# Mutating a minibinder against a Sphingomonas DUF6894 protein

The target is a DUF6894 family protein from an unclassified Sphingomonas.

Target sequence: MQRFFIHVWNGTGFVPDEEGQELPGPEAAVETAIDSVRSIVSEDARYGLIDLDGRVRVDDARGQTVAELAFRDAFTLRLEGDGS

Starting binder: SPEEEIELLREIIEAVQEGVQNGKSPEEIVEELREFYSLEDLIKVFERLERRLPGRKKIREVLEVLRELQ

Backbone model:
Amino acid sequence: MQRFFIHVWNGTGFVPDEEGQELPGPEAAVETAIDSVRSIVSEDARYGLIDLDGRVRVDDARGQTVAELAFRDAFTLRLEGDGS
Amino acid sequence: SPEEEIELLREIIEAVQEGVQNGKSPEEIVEELREFYSLEDLIKVFERLERRLPGRKKIREVLEVLRELQ
């Protein structure tokens, strides 16, 4: 178990993770960060807003950045007229 | 409107972060917010913030204080 910090920037501004979270390793921390982004966007979607203008950064206990992701990287989007 | 609701969330998050940076207790943060917002409105906003990003200690502590005042 290692302590990771998951910091968020989006339409509500910067939300630092002061407490952190004990996780098995950096892969689990990235999965947790993705889940956090999905939680934020899903809650806002309940009120009619999908805002992917954000990012999340995972730092370890030594202050080293493990990963940084745009909110859109947590999703696969299908839009009207998108013929994928 | 969704944009107006996001701006309210932004204002509340900023007030909480500023209060924490200045060493304010959850009780002091609540006292200051109640100058501008009703207890009912604050509980609704903080419950939404907790659902939005669970496990943030500052949000949980403020919500606990608000609920004790209810």

Every structure and binding outcome here is a computed prediction, and none has been tested experimentally.

## Step 1: R56L

Q: Does R56L enhance predicted affinity over the starting design?

A: No, it is greatly diminished. From a binder loop, R56 hydrogen-bonds to the backbone of target I6, V15 and P16 and rests against D17. Leucine's side chain cannot donate hydrogen bonds, which may be why no reliable pose emerges.

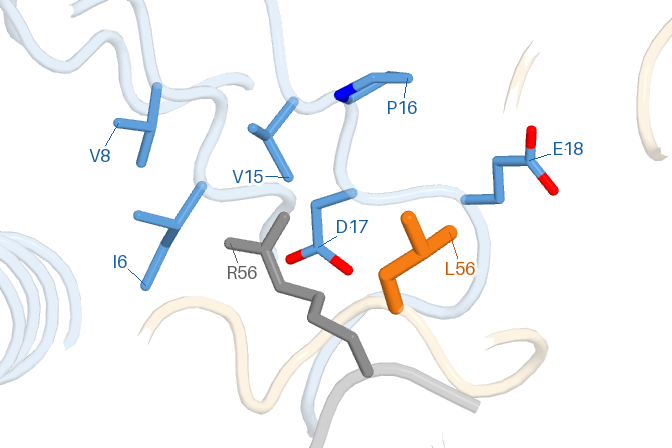
R56L overlaid on the earlier pose near target I6, V15, P16 and D17, with the old side chain gray, the new one orange and target residues blue. Throughout, dashed lines are the polar contacts of just the one model drawn; only those that persist from model to model count as bonds in the text.

## Step 2: E5I

Q: Where does E5I stand against the starting design?

A: Behind it in predicted binding. E5, in the binder's first helix, only grazes target Y47, yet isoleucine leaves the pose uncertain. So faint a contact doesn't explain the loss.

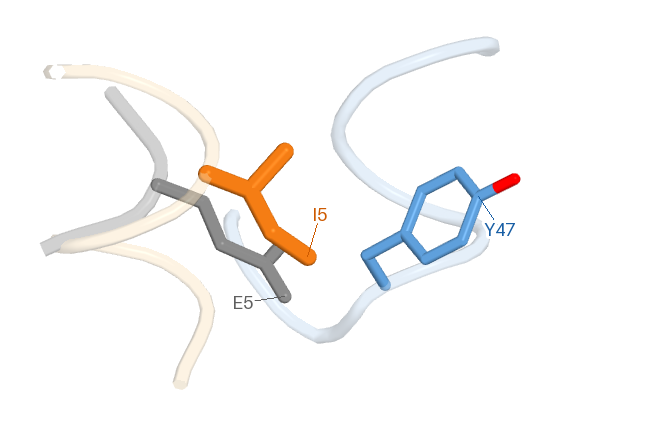
E5I beside target Y47.

## Step 3: R52N/L53V

Q: What's the binding verdict on R52N/L53V?

A: Unfavorable: much weaker predicted binding, with no dependable pose. R52, in the binder's third helix, forms a salt bridge with target D44, lies against I40 and E43, and makes backbone hydrogen bonds to S39 and I40. Binder L53, in the following loop, also touches I40. Both replacements are shorter and asparagine is uncharged, so either could be responsible.

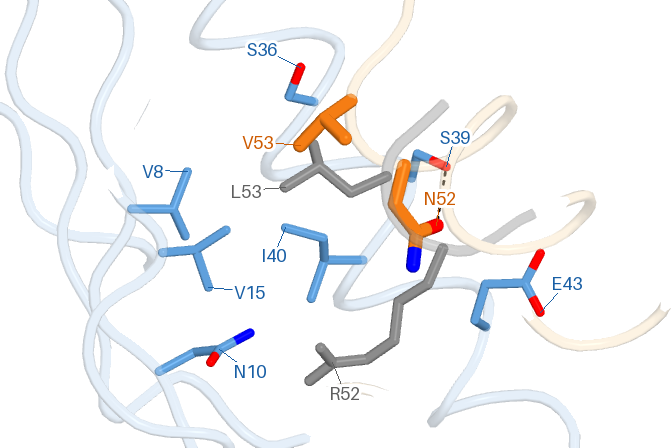
R52N/L53V near target S39, I40 and E43.

## Step 4: R48M/R56K

Q: Does R48M/R56K make this a weaker binder?

A: Yes, far weaker by prediction, with no settled pose. Methionine removes the salt bridge from R48, in the third helix, to target D44. Lysine keeps the charge at binder position 56 but lacks arginine's broad, hydrogen-bonding guanidinium group. The two effects can't be separated.

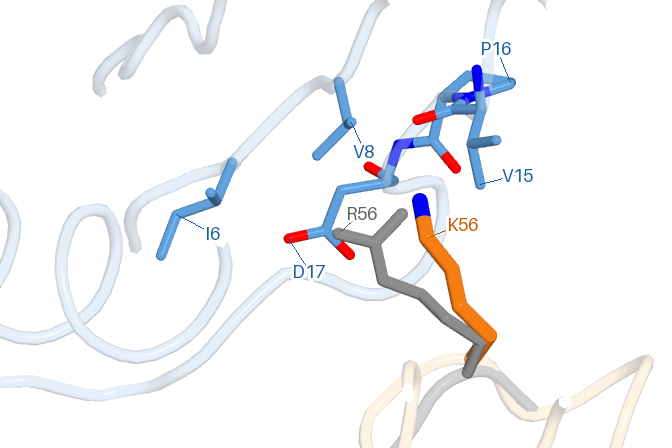
R56K overlaid on the earlier pose near target I6, V15 and P16.

## Step 5: R56W

Q: Does R56W show enhanced predicted affinity?

A: No, it drops sharply, and the binder has no clear placement. Tryptophan's rigid ring and single donor seem a poor substitute for arginine's bonds to the target backbone.

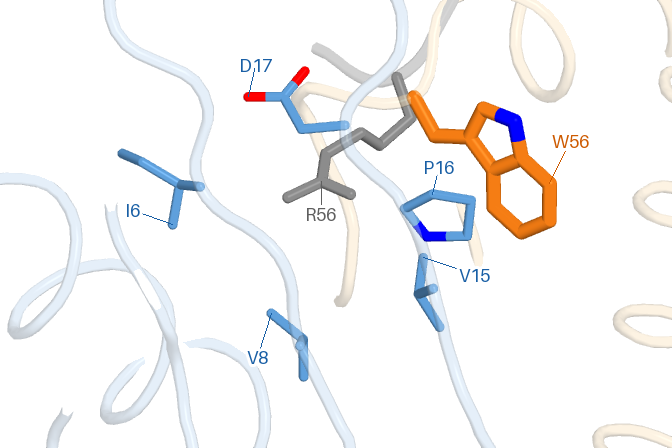
R56W overlaid on the earlier pose near target V15, P16 and D17.

## Step 6: P54T/G55H

Q: Where does P54T/G55H stand against the starting design?

A: Ahead in predicted binding, so both mutations carry forward. In the binder's loop, P54 only brushed target S39 and G55 had no stable contact. T54 makes no lasting contact, but H55 meets target Q21, and binder L53 now reaches S36. Replacing proline and glycine may reshape the loop, though neither mutation can be credited alone.

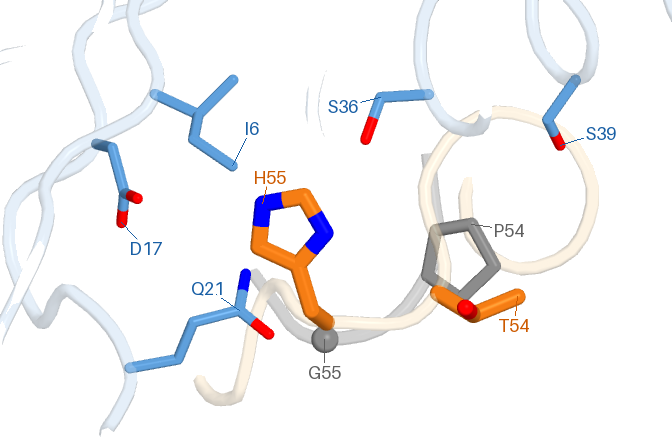
P54T/G55H near target Q21, S36 and S39.

## Step 7: I6N

Q: What's the verdict on I6N?

A: Unfavorable: predicted binding is much weaker than for the best design so far. Binder I6, in the first helix, sits against target L49. Polar asparagine is a poor partner for leucine, which may contribute to the loss of a reliable pose.

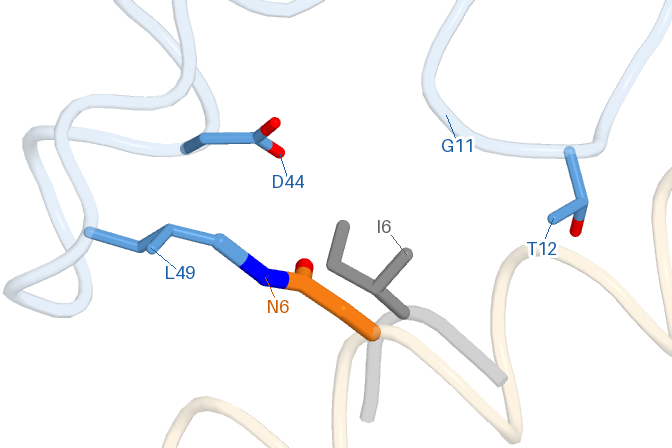
Binder I6N near target T12, D44 and L49.

## Step 8: E5L/R51D

Q: Does E5L/R51D weaken binding?

A: Yes, severely in the prediction, leaving no convincing pose. R51, in the third helix, makes a salt bridge with target E43 and hydrogen-bonds to Y47 and S39. Aspartate would probably repel E43, but E5L may matter too, since isoleucine there also hurt.

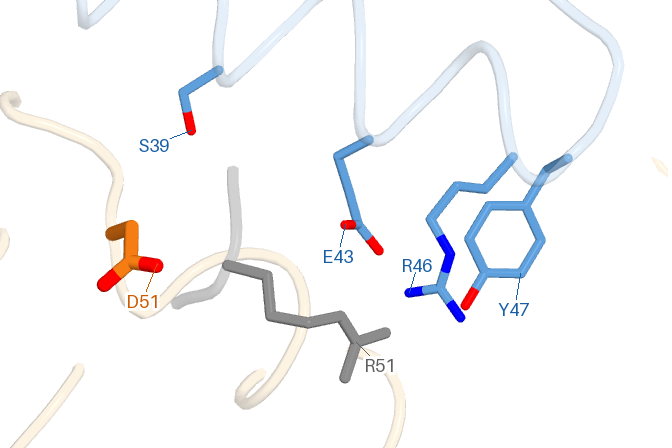
R51D overlaid on the earlier pose near target E43, R46 and Y47.

## Step 9: R48Y

Q: Does R48Y enhance predicted affinity over the best design so far?

A: No, it is greatly diminished, and the pose is unresolved. Binder R48 lies against target E43 and Y47 and pairs with D44. Neutral tyrosine probably suits this acidic stretch of helix less well.

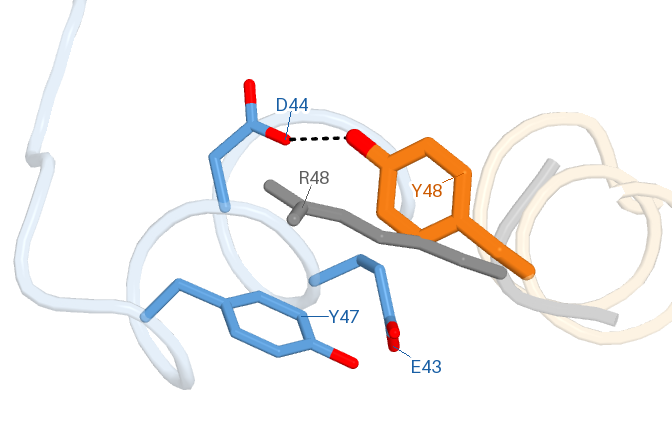
R48Y beside target E43, D44 and Y47.

## Step 10: I6L

Q: Where does I6L stand against the best design so far?

A: Far behind in predicted binding. Leucine keeps target L49 and adds T12, while binder K57 gains a backbone hydrogen bond to E19. However, binder P2 leaves target G48, and binder R51 and R52 lose their backbone bonds to S39. A small change of shape may shift the whole binder.

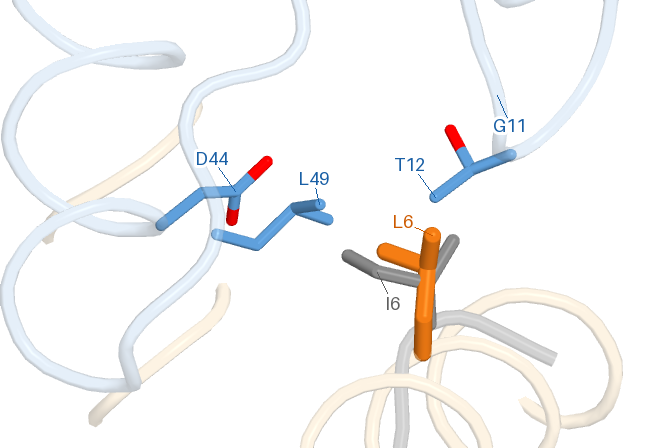
Binder I6L near target T12 and L49.

## Step 11: R52K/H55Q

Q: What's the verdict on R52K/H55Q?

A: Unfavorable: much weaker predicted binding and no trustworthy pose. Lysine might not reproduce arginine's pairing with target D44, and glutamine removes the ring that touched target Q21. Either could account for the drop.

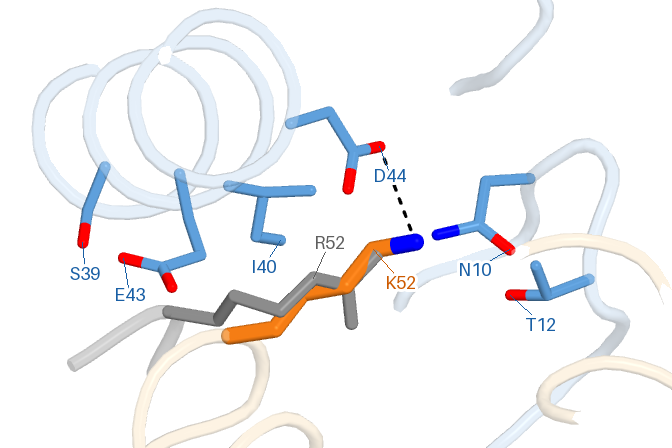
R52K near target I40, E43 and D44.

## Step 12: I6Q/R52W

Q: Is I6Q/R52W a weaker binder?

A: Yes, it is predicted to be far weaker. Binder Q6 lets go of target L49. W52 still covers I40 and E43, but trades the D44 salt bridge for a hydrogen bond and loses its backbone bonds. Binder R51 also stops bonding to S39 and Y47. Lost charge is one plausible cause.

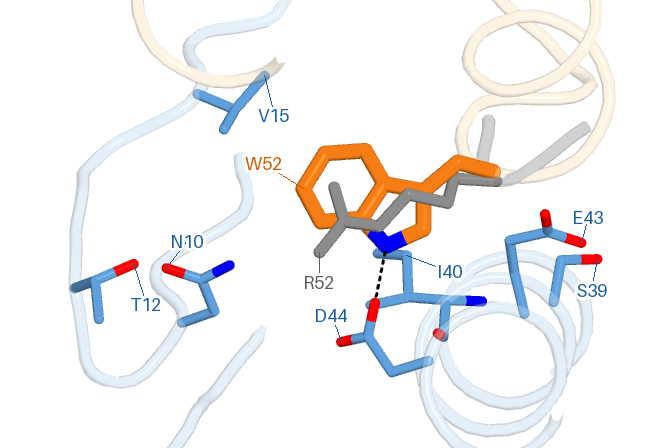
R52W near target I40, E43 and D44.

## Step 13: L53Y

Q: Does L53Y enhance predicted affinity over the best design so far?

A: Yes, greatly, and it carries forward. Binder L53 touched target S36 and I40; tyrosine spans I40 on the target's helix and V15 on a strand. Its larger ring likely covers this hydrophobic patch better. The binder's first helix also changes partners: I6 moves from L49 to D44, P2 and I13 give up G48 and T12, and Q17 meets P16 and hydrogen-bonds to the E18 backbone.

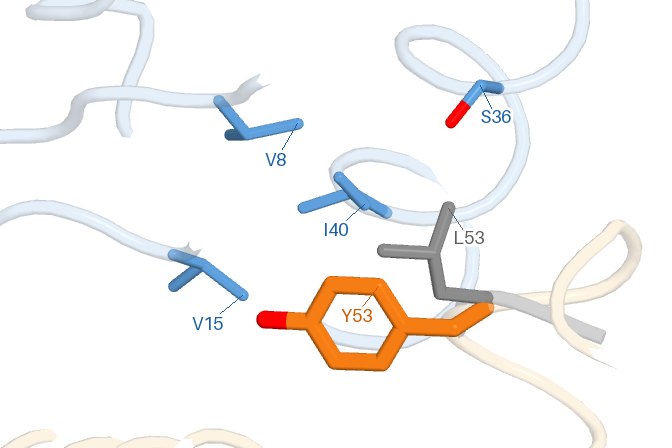
L53Y among target V8, V15, S36 and I40.

## Step 14: P2I/I6Q

Q: Where does P2I/I6Q stand against the best design so far?

A: About level in predicted binding, so it isn't kept. Binder P2 only skimmed target Y47 and L49, whereas I2 settles against G48 and L49. Binder Q6 hydrogen-bonds to D44 and touches L49. Farther along the helix, binder I13, Q17 and V20 lose contacts with target V15, E18 and E19, perhaps cancelling the gains.

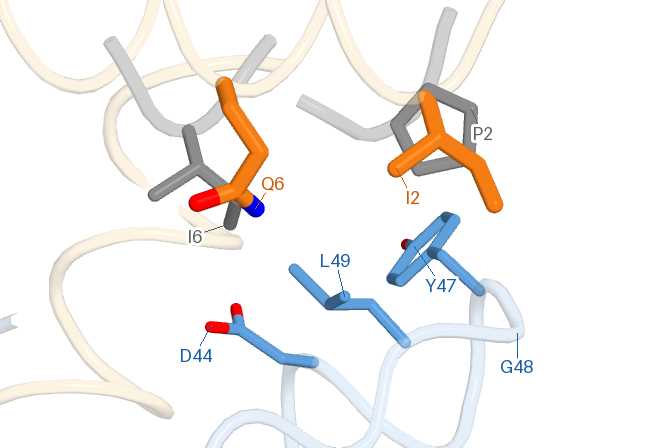
P2I/I6Q near target D44, G48 and L49.

## Step 15: V20I/R56L

Q: What's the verdict on V20I/R56L?

A: Unfavorable: much weaker predicted binding. V20, in the first helix, contacted target E18 and E19, but isoleucine only grazes E18. L56 keeps D17 and forfeits the hydrogen bonds to the target backbone, while binder H55 swings from T32 toward target I6 and D17. Given step 1, R56L is the likelier cause.

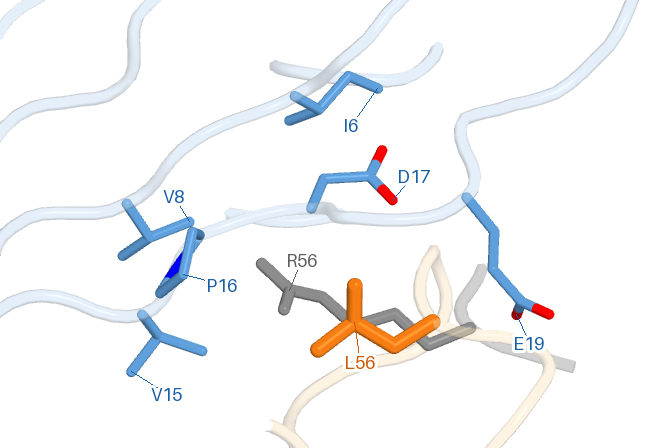
R56L near target I6, V15, P16 and D17.

## Step 16: H55K

Q: Does H55K weaken binding?

A: Yes, by a large predicted margin. In the best design so far, binder H55 nestles against target T32 and S36 and hydrogen-bonds to D35. Lysine abandons these for target Q21, and the binder's first helix loses contacts with E18 and E19. A compact ring appears to fit better than a flexible, charged chain.

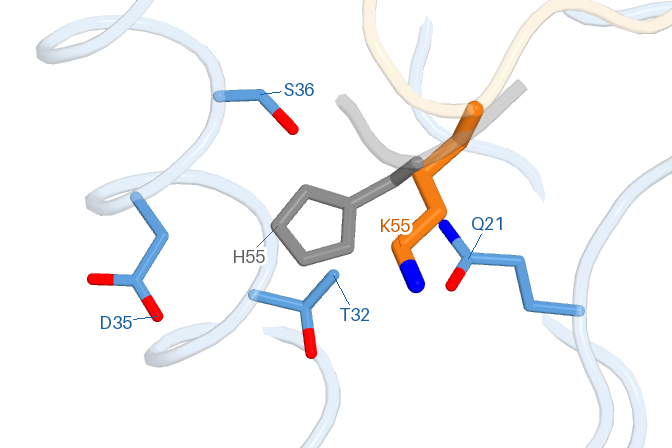
H55K near target Q21, T32, D35 and S36.

## Step 17: Y53H

Q: Does Y53H show enhanced predicted affinity?

A: No, it falls steeply, with no reliable pose. Histidine is smaller and more polar than tyrosine, and probably covers target V15 and I40 poorly.

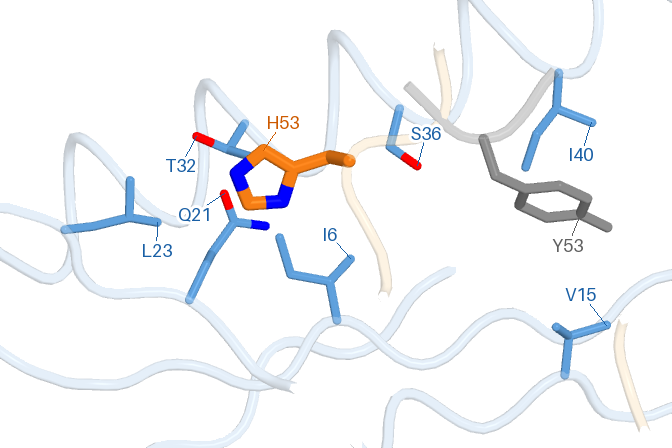
Y53H overlaid on the earlier pose near target V15, S36 and I40.

## Step 18: R52L

Q: Where does R52L stand against the best design so far?

A: Far behind in predicted binding. Leucine still touches target I40 and E43, but loses the D44 salt bridge and the backbone bond to I40. Binder T54 also releases S39. A new salt bridge from binder R48 to E43 doesn't compensate, suggesting that packing alone is insufficient at position 52.

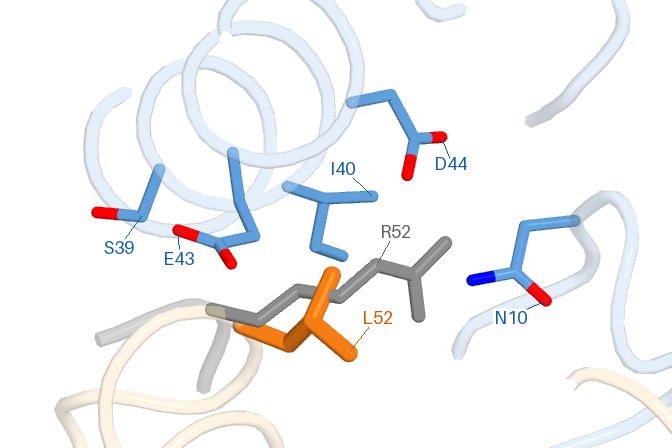
R52L near target I40, E43 and D44.

## The final design

The best design overall is L53Y/P54T/G55H, from step 13. It has a confidently modelled interface and is predicted to bind far better than the start.

Final sequence: SPEEEIELLREIIEAVQEGVQNGKSPEEIVEELREFYSLEDLIKVFERLERRYTHRKKIREVLEVLRELQ

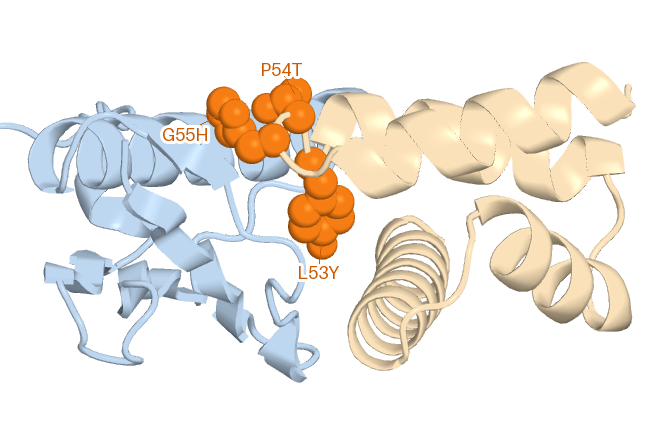
The final complex, with the target pale blue, the binder pale orange and side chains that differ from the start as orange spheres.

## What this target wants

The predictions favor an interface centered on the binder's third helix and the loop after it. Arginines at binder positions 48, 51 and 52 face the target's acidic E43 and D44. In the loop, they favor a large aromatic side chain, tyrosine, at 53 to span target V15 and I40, histidine at 55 against T32, D35 and S36, and arginine at 56 to bond with the target backbone. Binder T54 hydrogen-bonds to target S39, though its contribution was never isolated.

The first helix adds support, with binder Q17, V20 and Q21 along the target's P16–E19 loop. Isoleucine remains a reasonable choice at binder position 6, where glutamine is tolerated only in the later design, alongside P2I.

The predictions argue against replacing those four arginines, since every variant that does so fares far worse, including the double mutants with lysine. They also disfavor histidine at binder position 53, lysine at 55, and assuming that a peripheral residue or a conservative swap is harmless.